# Nanobody recognition of D-ribose pyranase

The target is D-ribose pyranase from *Aeromonas salmonicida*, an enzyme that interconverts the ring forms of ribose.

Target sequence: MKRGVLLNAPLSALVAQMGHTDEITVCDAGLPIPAGPERIDLALMAGTPNLQTVLKALLTDLVVEKVIMASEIKLISPDTHQALLDQIETHSLEQGKPIAIEYCLHEEFKTRSRQSKAIVRSGEITPYANLILCAGVAF

The binder is a 117-residue nanobody that starts as: EVQLVESGGGLVQTGGSLRLSCTASGSLSDIHRMGWYRQVPGTQYELVAGIISRDKLYYEDSVKGRFTISRDNAKNTLYLQMNSLKPEDTGMYYCAGGRLGQYDVSWGQGTQVTVSS

Here is the predicted structure of the unmutated complex.
């Protein structure tokens, strides 16, 4: 079997193909997913897998230089927002490089997600619990 | 959808005060989370102050002790009292509101705050 945390075959292939500045969107169950990006639907049922579980699996094998979230998360889902910030900070320390955090309005977030290489749908049901991960380089 | 209208922006000198108001077209009692965002020119939208729940307020570190958020449900109005204003506080200020656990966020049109040195 594959070693490590990330076992999912589509996600493993996605991560292996990520170049510098390529983007992945990891979204809640309700985010509209446009045509263009590869749709990787992991949602099994409401709440499962949650966003943080999907993010943990992806971050194991991915260098991230920037994360983009919708500004609305700060007001509407503040506990989830703080949990994601903590998870991003932990990954920043583990990879040994800083991760910039940017915010845009949710409408802009949806437009930006069209540029992602893939959109990974979780079972998350918390509003605005979506991220765009911008790949960095290990060197 | 609730319509939100901001007022009270203007030009003020460093050290001055402004009070922003946000009046809702519908009842604020249906909106459990309300806050003030600002966009400083060339920057992102920043949550400045928020009423997260009846018992929980949020303030950005740069405004703590200077800004006070409050709401008056009888007047359907959200307030932001801004004291000890600095040039760095210059920007467009937006009122935002949302119901707990719902996607839809209502935004106002914004009111300009300009702090001169």
């Amino acid at each position: 079997m594959k070693r490590g945390v990330l076992l999912n075959a589509p996600l493993s292939a996605l991560v292996a193909q990520m170049g510098h500045t390529d983007e992945i969107t990891v979204c809640d169950a309700g985010l509209p997913i446009p045509a263009g990006p590869e749709r990787i639907d992991l949602a099994l049922m409401a709440g499962t897998p949650n966003l943080q579980t999907v993010l943990k699996a992806l971050l194991t094998d991915l260098v991230v230089e920037k994360v983009i979230m919708a500004s609305e998360i700060k007001l509407i889902s503040p506990d989830t927002h703080q949990a994601l910030l903590d998870q991003i900070e932990t990954h920043s320390l583990e990879q040994g490089k800083p991760i910039a955090i940017e915010y845009c309005l949710h409408e802009e977030f949806k437009t930006r997600s069209r540029q992602s290489k893939a959109i990974v749908r979780s079972g998350e049901i918390t509003p605005y619990a979506n991220l765009i991960l911008c790949a960095g380089v290990a060197f | 959808e609730v319509q939100l209208v901001e007022s009270g922006g203007g030009l003020v000198q460093t050290g001055g005060s402004l009070r922003l108001s946000c009046t809702a077209s519908g009842s604020l009692s249906d909106i459990h989370r309300m806050g003030w965002y600002r966009q400083v020119p060339g920057t992102q939208y920043e949550l400045v102050a928020g009423i997260i729940s009846r018992d929980k307020l949020y303030y950005e570190d740069s405004v703590k002790g200077r800004f006070t958020i409050s709401r008056d449900n009888a007047k359907n109005t959200l307030y932001l009292q801004m004291n000890s204003l600095k040039p760095e506080d210059t920007g467009m200020y937006y009122c935002a509101g949302g119901r707990l656990g719902q996607y839809d966020v209502s935004w106002g049109q914004g009111t300009q705050v300009t702090v001169s040195s």

Numbering runs sequentially along each chain, without an antibody scheme. All structures and binding outcomes here are computed, not measured.

The target site comprises a helical stretch from Ser71 to Asp79, a nearby strand, and loops bearing Leu105 and Tyr128. Binder framework residues Tyr37 and Leu47, together with Arg33 of CDR1 and Ile52 of CDR2, surround target Leu75, while CDR3 reaches target Tyr128. Each variant is built on and compared with the baseline, the best design so far.

## 1. Y103L/D104E

For the binder in complex with the target, Y103L/D104E is predicted to reduce affinity. In the baseline's CDR3, Tyr103 rests against target Pro127 and forms a backbone hydrogen bond with target Tyr128, which binder Asp104 only grazes. The variant cannot be placed reliably. Leucine may replace the ring's flat packing surface poorly, but the two effects are not separable.

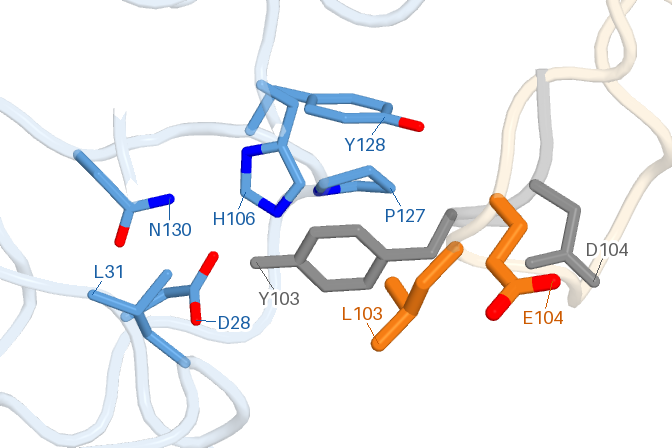
Y103L/D104E, with old side chains gray, new ones orange, and target residues, including Pro127 and Tyr128, blue. Each close-up shows one of several predicted models, with close polar atoms joined by dashes; some don't hold up in repeat predictions, and the text doesn't count them.

## 2. Y103R/V105L

In the Y103R/V105L variant, predicted recognition of the target is poorer. Val105 of CDR3 originally nestles among target Glu72, Ile76 and Tyr128. No dependable complex emerges; a longer leucine could crowd that space, or charged arginine could suit target Pro127 less than tyrosine does.

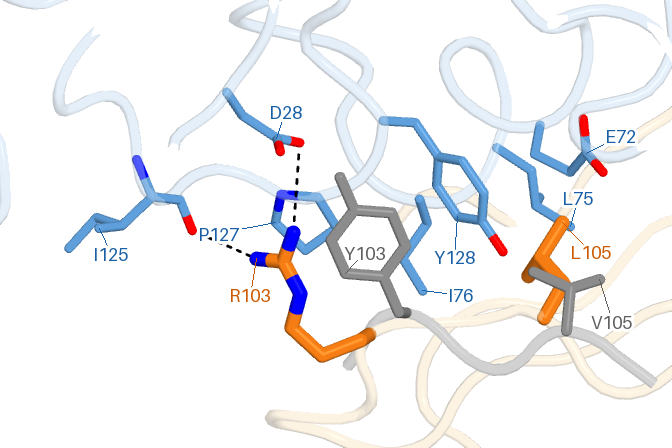
Y103R/V105L near target Glu72, Ile76, Pro127 and Tyr128.

## 3. G50V/A96I

Bearing G50V/A96I, the binder is expected to bind much less strongly. Gly50 of CDR2 and Ala96 of CDR3 both lie just within reach of target Leu75. The variant's binding geometry is uncertain, but branched side chains, although hydrophobic, may take up room that this leucine needs.

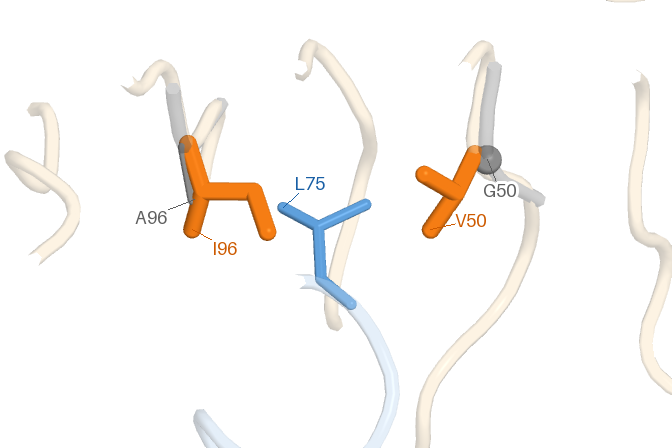
G50V/A96I laid onto the baseline pose beside target Leu75.

## 4. R33F

Swap in R33F and the nanobody ends up a far weaker binder in the prediction. Its Arg33 lies along target Leu75 and Ile76 and hydrogen-bonds to the latter's backbone. Phenylalanine yields no trustworthy arrangement, perhaps because a rigid ring fits badly where a flexible chain could bend around the helix.

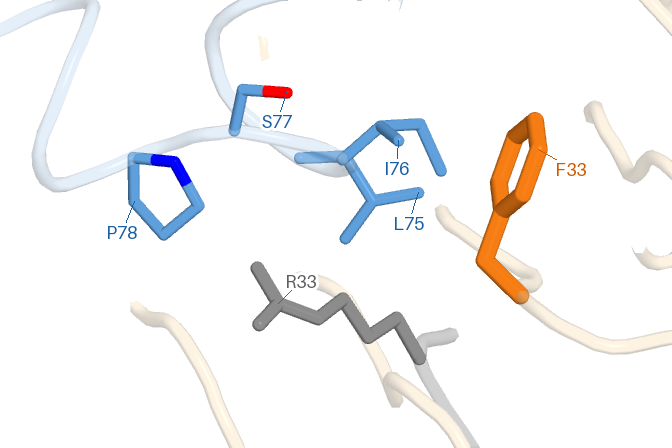
R33F beside target Leu75, Ile76, Ser77 and Pro78.

## 5. I52N

In the modelled complex, I52N is a strongly affinity-reducing change. Binder Ile52 covers target Leu75 and Pro78, both nonpolar. Asparagine's contacts are unresolved, but its amide would probably give up water there without finding hydrogen-bond partners in return.

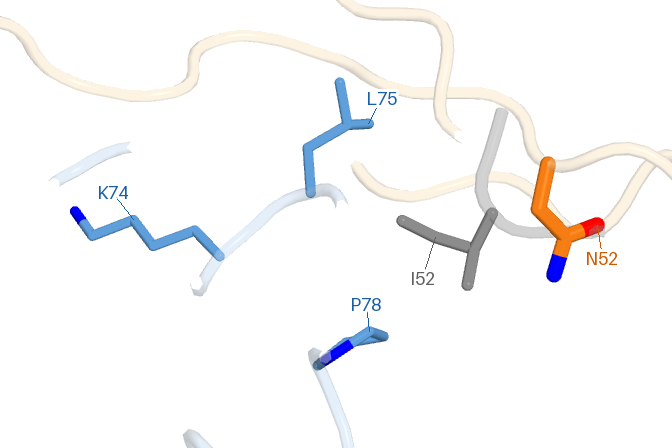
I52N laid onto the baseline pose near target Lys74, Leu75 and Pro78.

## 6. G101L

In the G101L variant, computed recognition is far poorer. Gly101 of CDR3 has no persistent target contact, and the variant has no reliable placement, so contacts do not explain the loss. The loop may need a backbone shape that glycine adopts more easily.

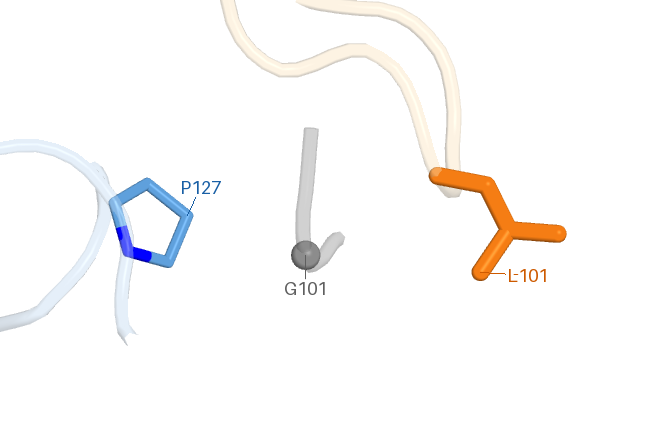
G101L superimposed on the baseline pose, with target Pro127.

## 7. G35Q

Bearing G35Q, the binder is predicted to hold the target much less strongly. Gly35 of CDR1 just brushes target Leu75. The new complex is poorly defined, but glutamine plausibly adds bulk where there is little room.

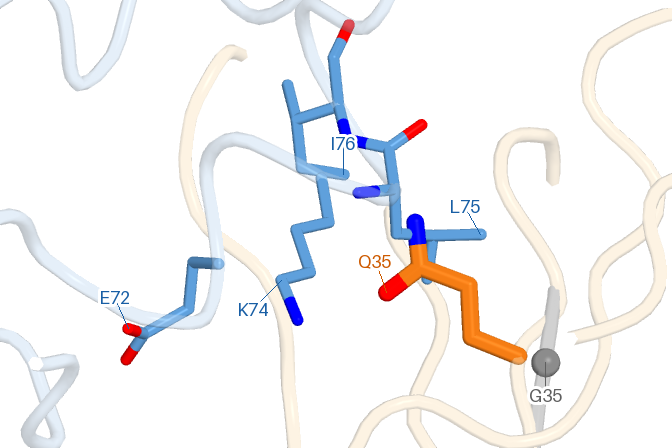
G35Q laid onto the baseline pose near target Glu72, Leu75 and Ile76.

## 8. G35M

Swap in G35M and predicted binding again ends up far weaker. The light contact between binder Gly35 and target Leu75 gives way to no credible binding mode. Since nonpolar methionine fares like polar glutamine, size is a likelier obstacle than polarity.

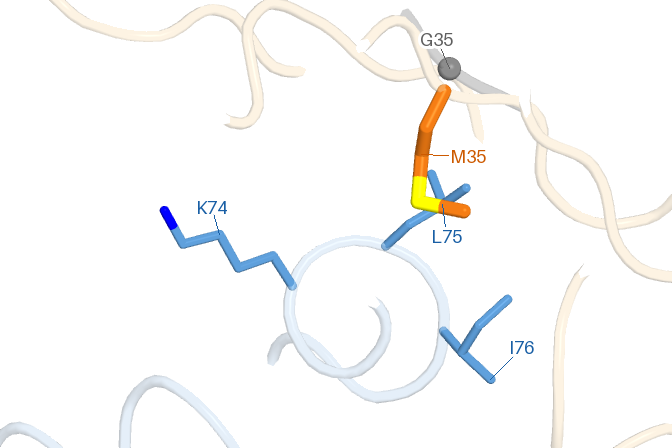
G35M laid onto the baseline pose near target Lys74, Leu75 and Ile76.

## 9. R33S/I51V

For the modelled complex, R33S/I51V is roughly affinity-neutral, and the baseline stands. Binder Ser33 still meets target Leu75 but loses arginine's packing and hydrogen bond with Ile76. In CDR2, Val51 lacks isoleucine's marginal contact with target Leu75, and Ile52 also stops packing against that leucine. Binder Leu100 newly meets target Ile76, possibly compensating. Arginine's hydrogen bond thus appears dispensable.

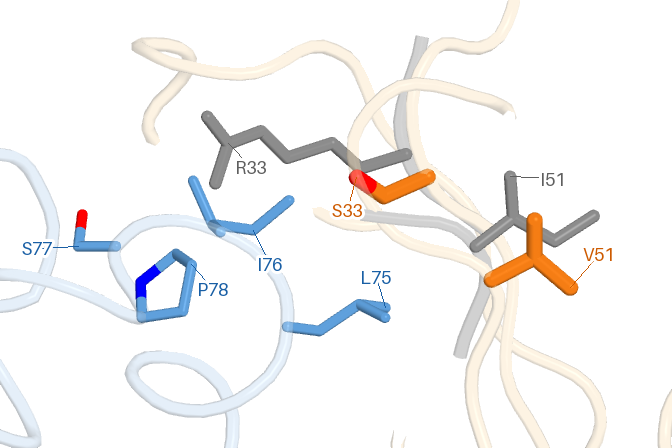
R33S/I51V beside target Leu75, Ile76 and Pro78.

## 10. R33Y/G101A

In the R33Y/G101A variant, recognition is predicted to be far poorer. Tyrosine replaces the arginine lying against target Leu75 and Ile76, alanine replaces a CDR3 glycine without steady contacts, and the complex becomes uncertain. The result echoes both R33F and G101L, so either substitution could be responsible.

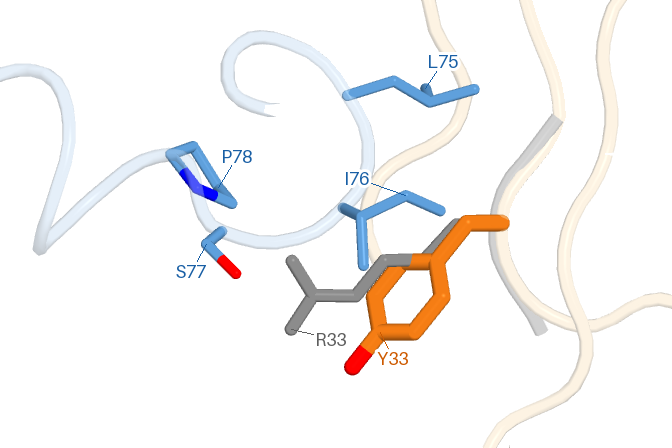
R33Y beside target Leu75, Ile76 and Pro78.

## 11. A96K/Q102L

Bearing A96K/Q102L, the binder has much lower computed affinity. In the baseline's CDR3, Ala96 skims target Leu75 and Gln102 skims target Pro127. The new contacts cannot be assigned. A long, charged lysine beside the target's leucine is a plausible culprit, though its effect is not isolated.

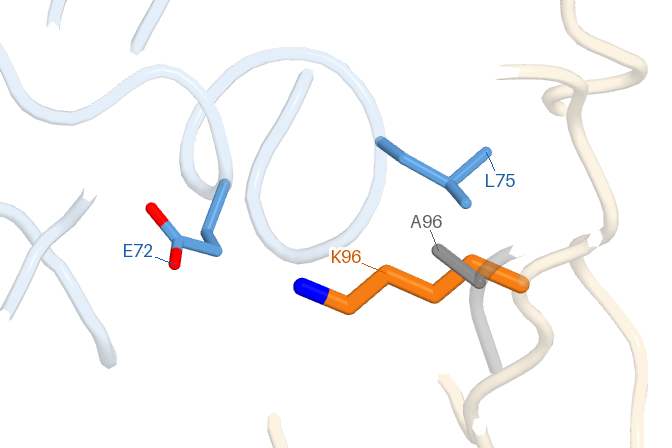
A96K near target Glu72 and Leu75.

## 12. K56L

Swap in K56L and the nanobody is expected to be a weaker binder. Lys56 of CDR2 forms a salt bridge with target Asp79, which uncharged leucine cannot reproduce. Losing that pairing probably explains the decline, although the variant's placement is uncertain.

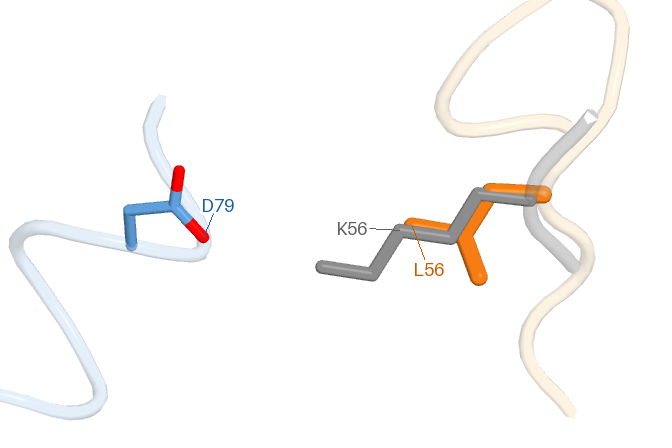
K56L beside target Asp79.

## 13. R33K/I52F

For the binder in complex with the target, R33K/I52F is predicted to enhance affinity, and it becomes the baseline. Binder Lys33 keeps the packing against target Leu75 and Ile76, here without arginine's hydrogen bond. Binder Phe52, like isoleucine, contacts target Leu75 and Pro78. Its broader ring may cover this nonpolar patch better, but neither substitution can be credited alone.

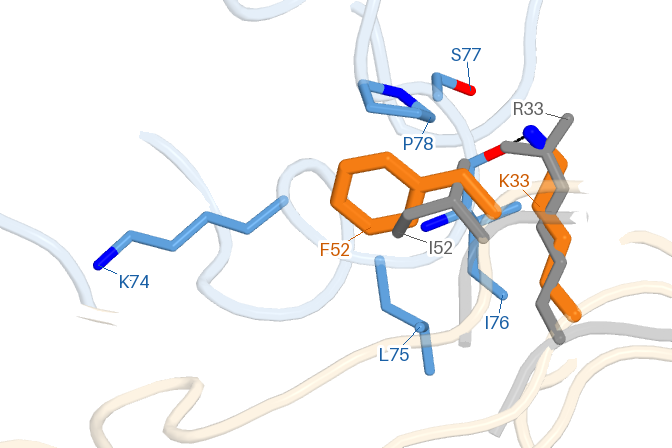
R33K/I52F beside target Leu75, Ile76 and Pro78.

## 14. G50E/Y103K

In the G50E/Y103K variant, modelled recognition is far poorer than in the new baseline. There, binder Tyr103 hydrogen-bonds to target Asp28, packs against Pro127 and Tyr128, and keeps its backbone bond to Tyr128. No reliable complex results. Lysine may forfeit the ring's packing, while glutamate at binder position 50 could force bulk and charge against target Leu75, which glycine only grazes.

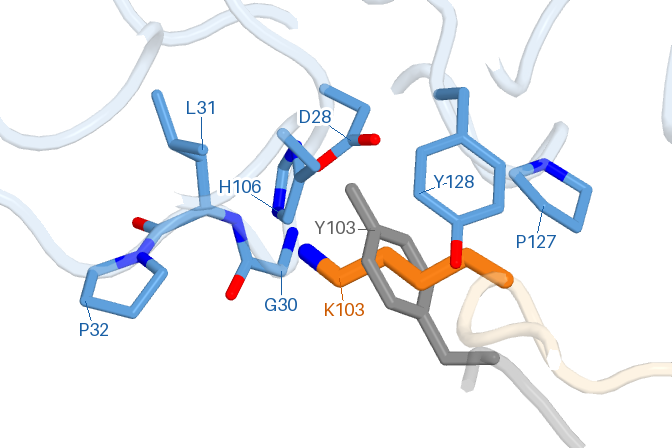
Y103K laid onto the baseline pose near target Asp28, Pro127 and Tyr128.

## 15. A96W

Bearing A96W, the binder is predicted to bind far less strongly. Even the small Ala96 of CDR3 reaches the edge of target Leu75, and tryptophan leaves the complex ill-defined. Crowding would explain this and fit the paired variants carrying isoleucine or lysine here.

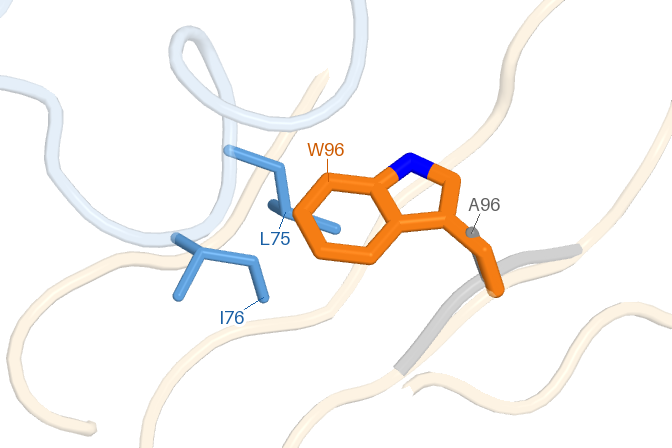
A96W superimposed on the baseline pose near target Leu75 and Ile76.

## 16. G98L

Swap in G98L and the nanobody ends up a stronger predicted binder, becoming the baseline. Where Gly98 of CDR3 scarcely reaches target Ile76, leucine packs against it, apparently filling available space with nonpolar surface. Binder Trp107 also gains a hydrogen bond to target Glu72, which may contribute.

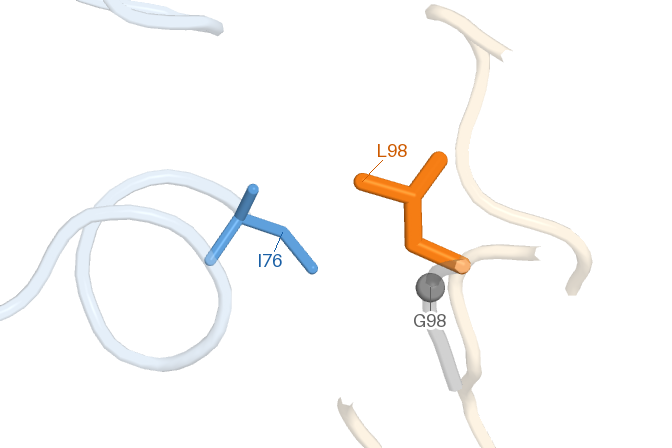
G98L beside target Ile76.

## What the target asks of a binder

The best design carries R33K/I52F/G98L and is predicted to bind far better than the starting nanobody, with a confidently modelled interface.

Final sequence: EVQLVESGGGLVQTGGSLRLSCTASGSLSDIHKMGWYRQVPGTQYELVAGIFSRDKLYYEDSVKGRFTISRDNAKNTLYLQMNSLKPEDTGMYYCAGLRLGQYDVSWGQGTQVTVSS

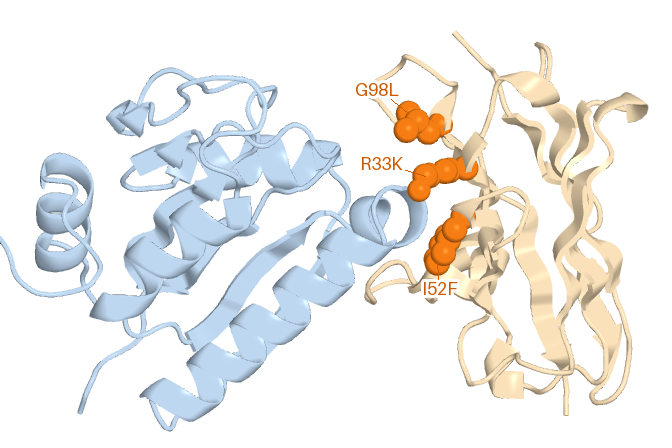
The final complex, with the target pale blue, the binder pale orange, and the R33K/I52F/G98L side chains as orange spheres.

The predictions favor nonpolar coverage of target Leu75, Ile76 and Pro78. The binder supplies it through a large hydrophobic residue at 52, leucine at 98 and a flexible chain at 33, where lysine also hydrogen-bonds to the target's Ile76 backbone in the final model. Around this core, they favor keeping the binder's positive Lys56 opposite target Asp79, and its aromatic Tyr103 and compact Val105 beside target Tyr128.

The framework contributes contacts that no variant tests. Binder Tyr37 and Gln44 hydrogen-bond to the backbones of target Ser71 and target Tyr103, respectively. Binder Leu47 lies against target Lys74 and Leu75, while binder Tyr45 and Trp107 meet target Leu105.

On the binder, the predictions disfavor aromatic rings at 33, a polar residue at 52, and added bulk at 35, 96, 101 and probably 50, which changes only in paired substitutions. A small residue near the target does not always mark a gap to fill: the models reward added bulk beside target Ile76, but favor keeping the binder's glycines and alanine around target Leu75.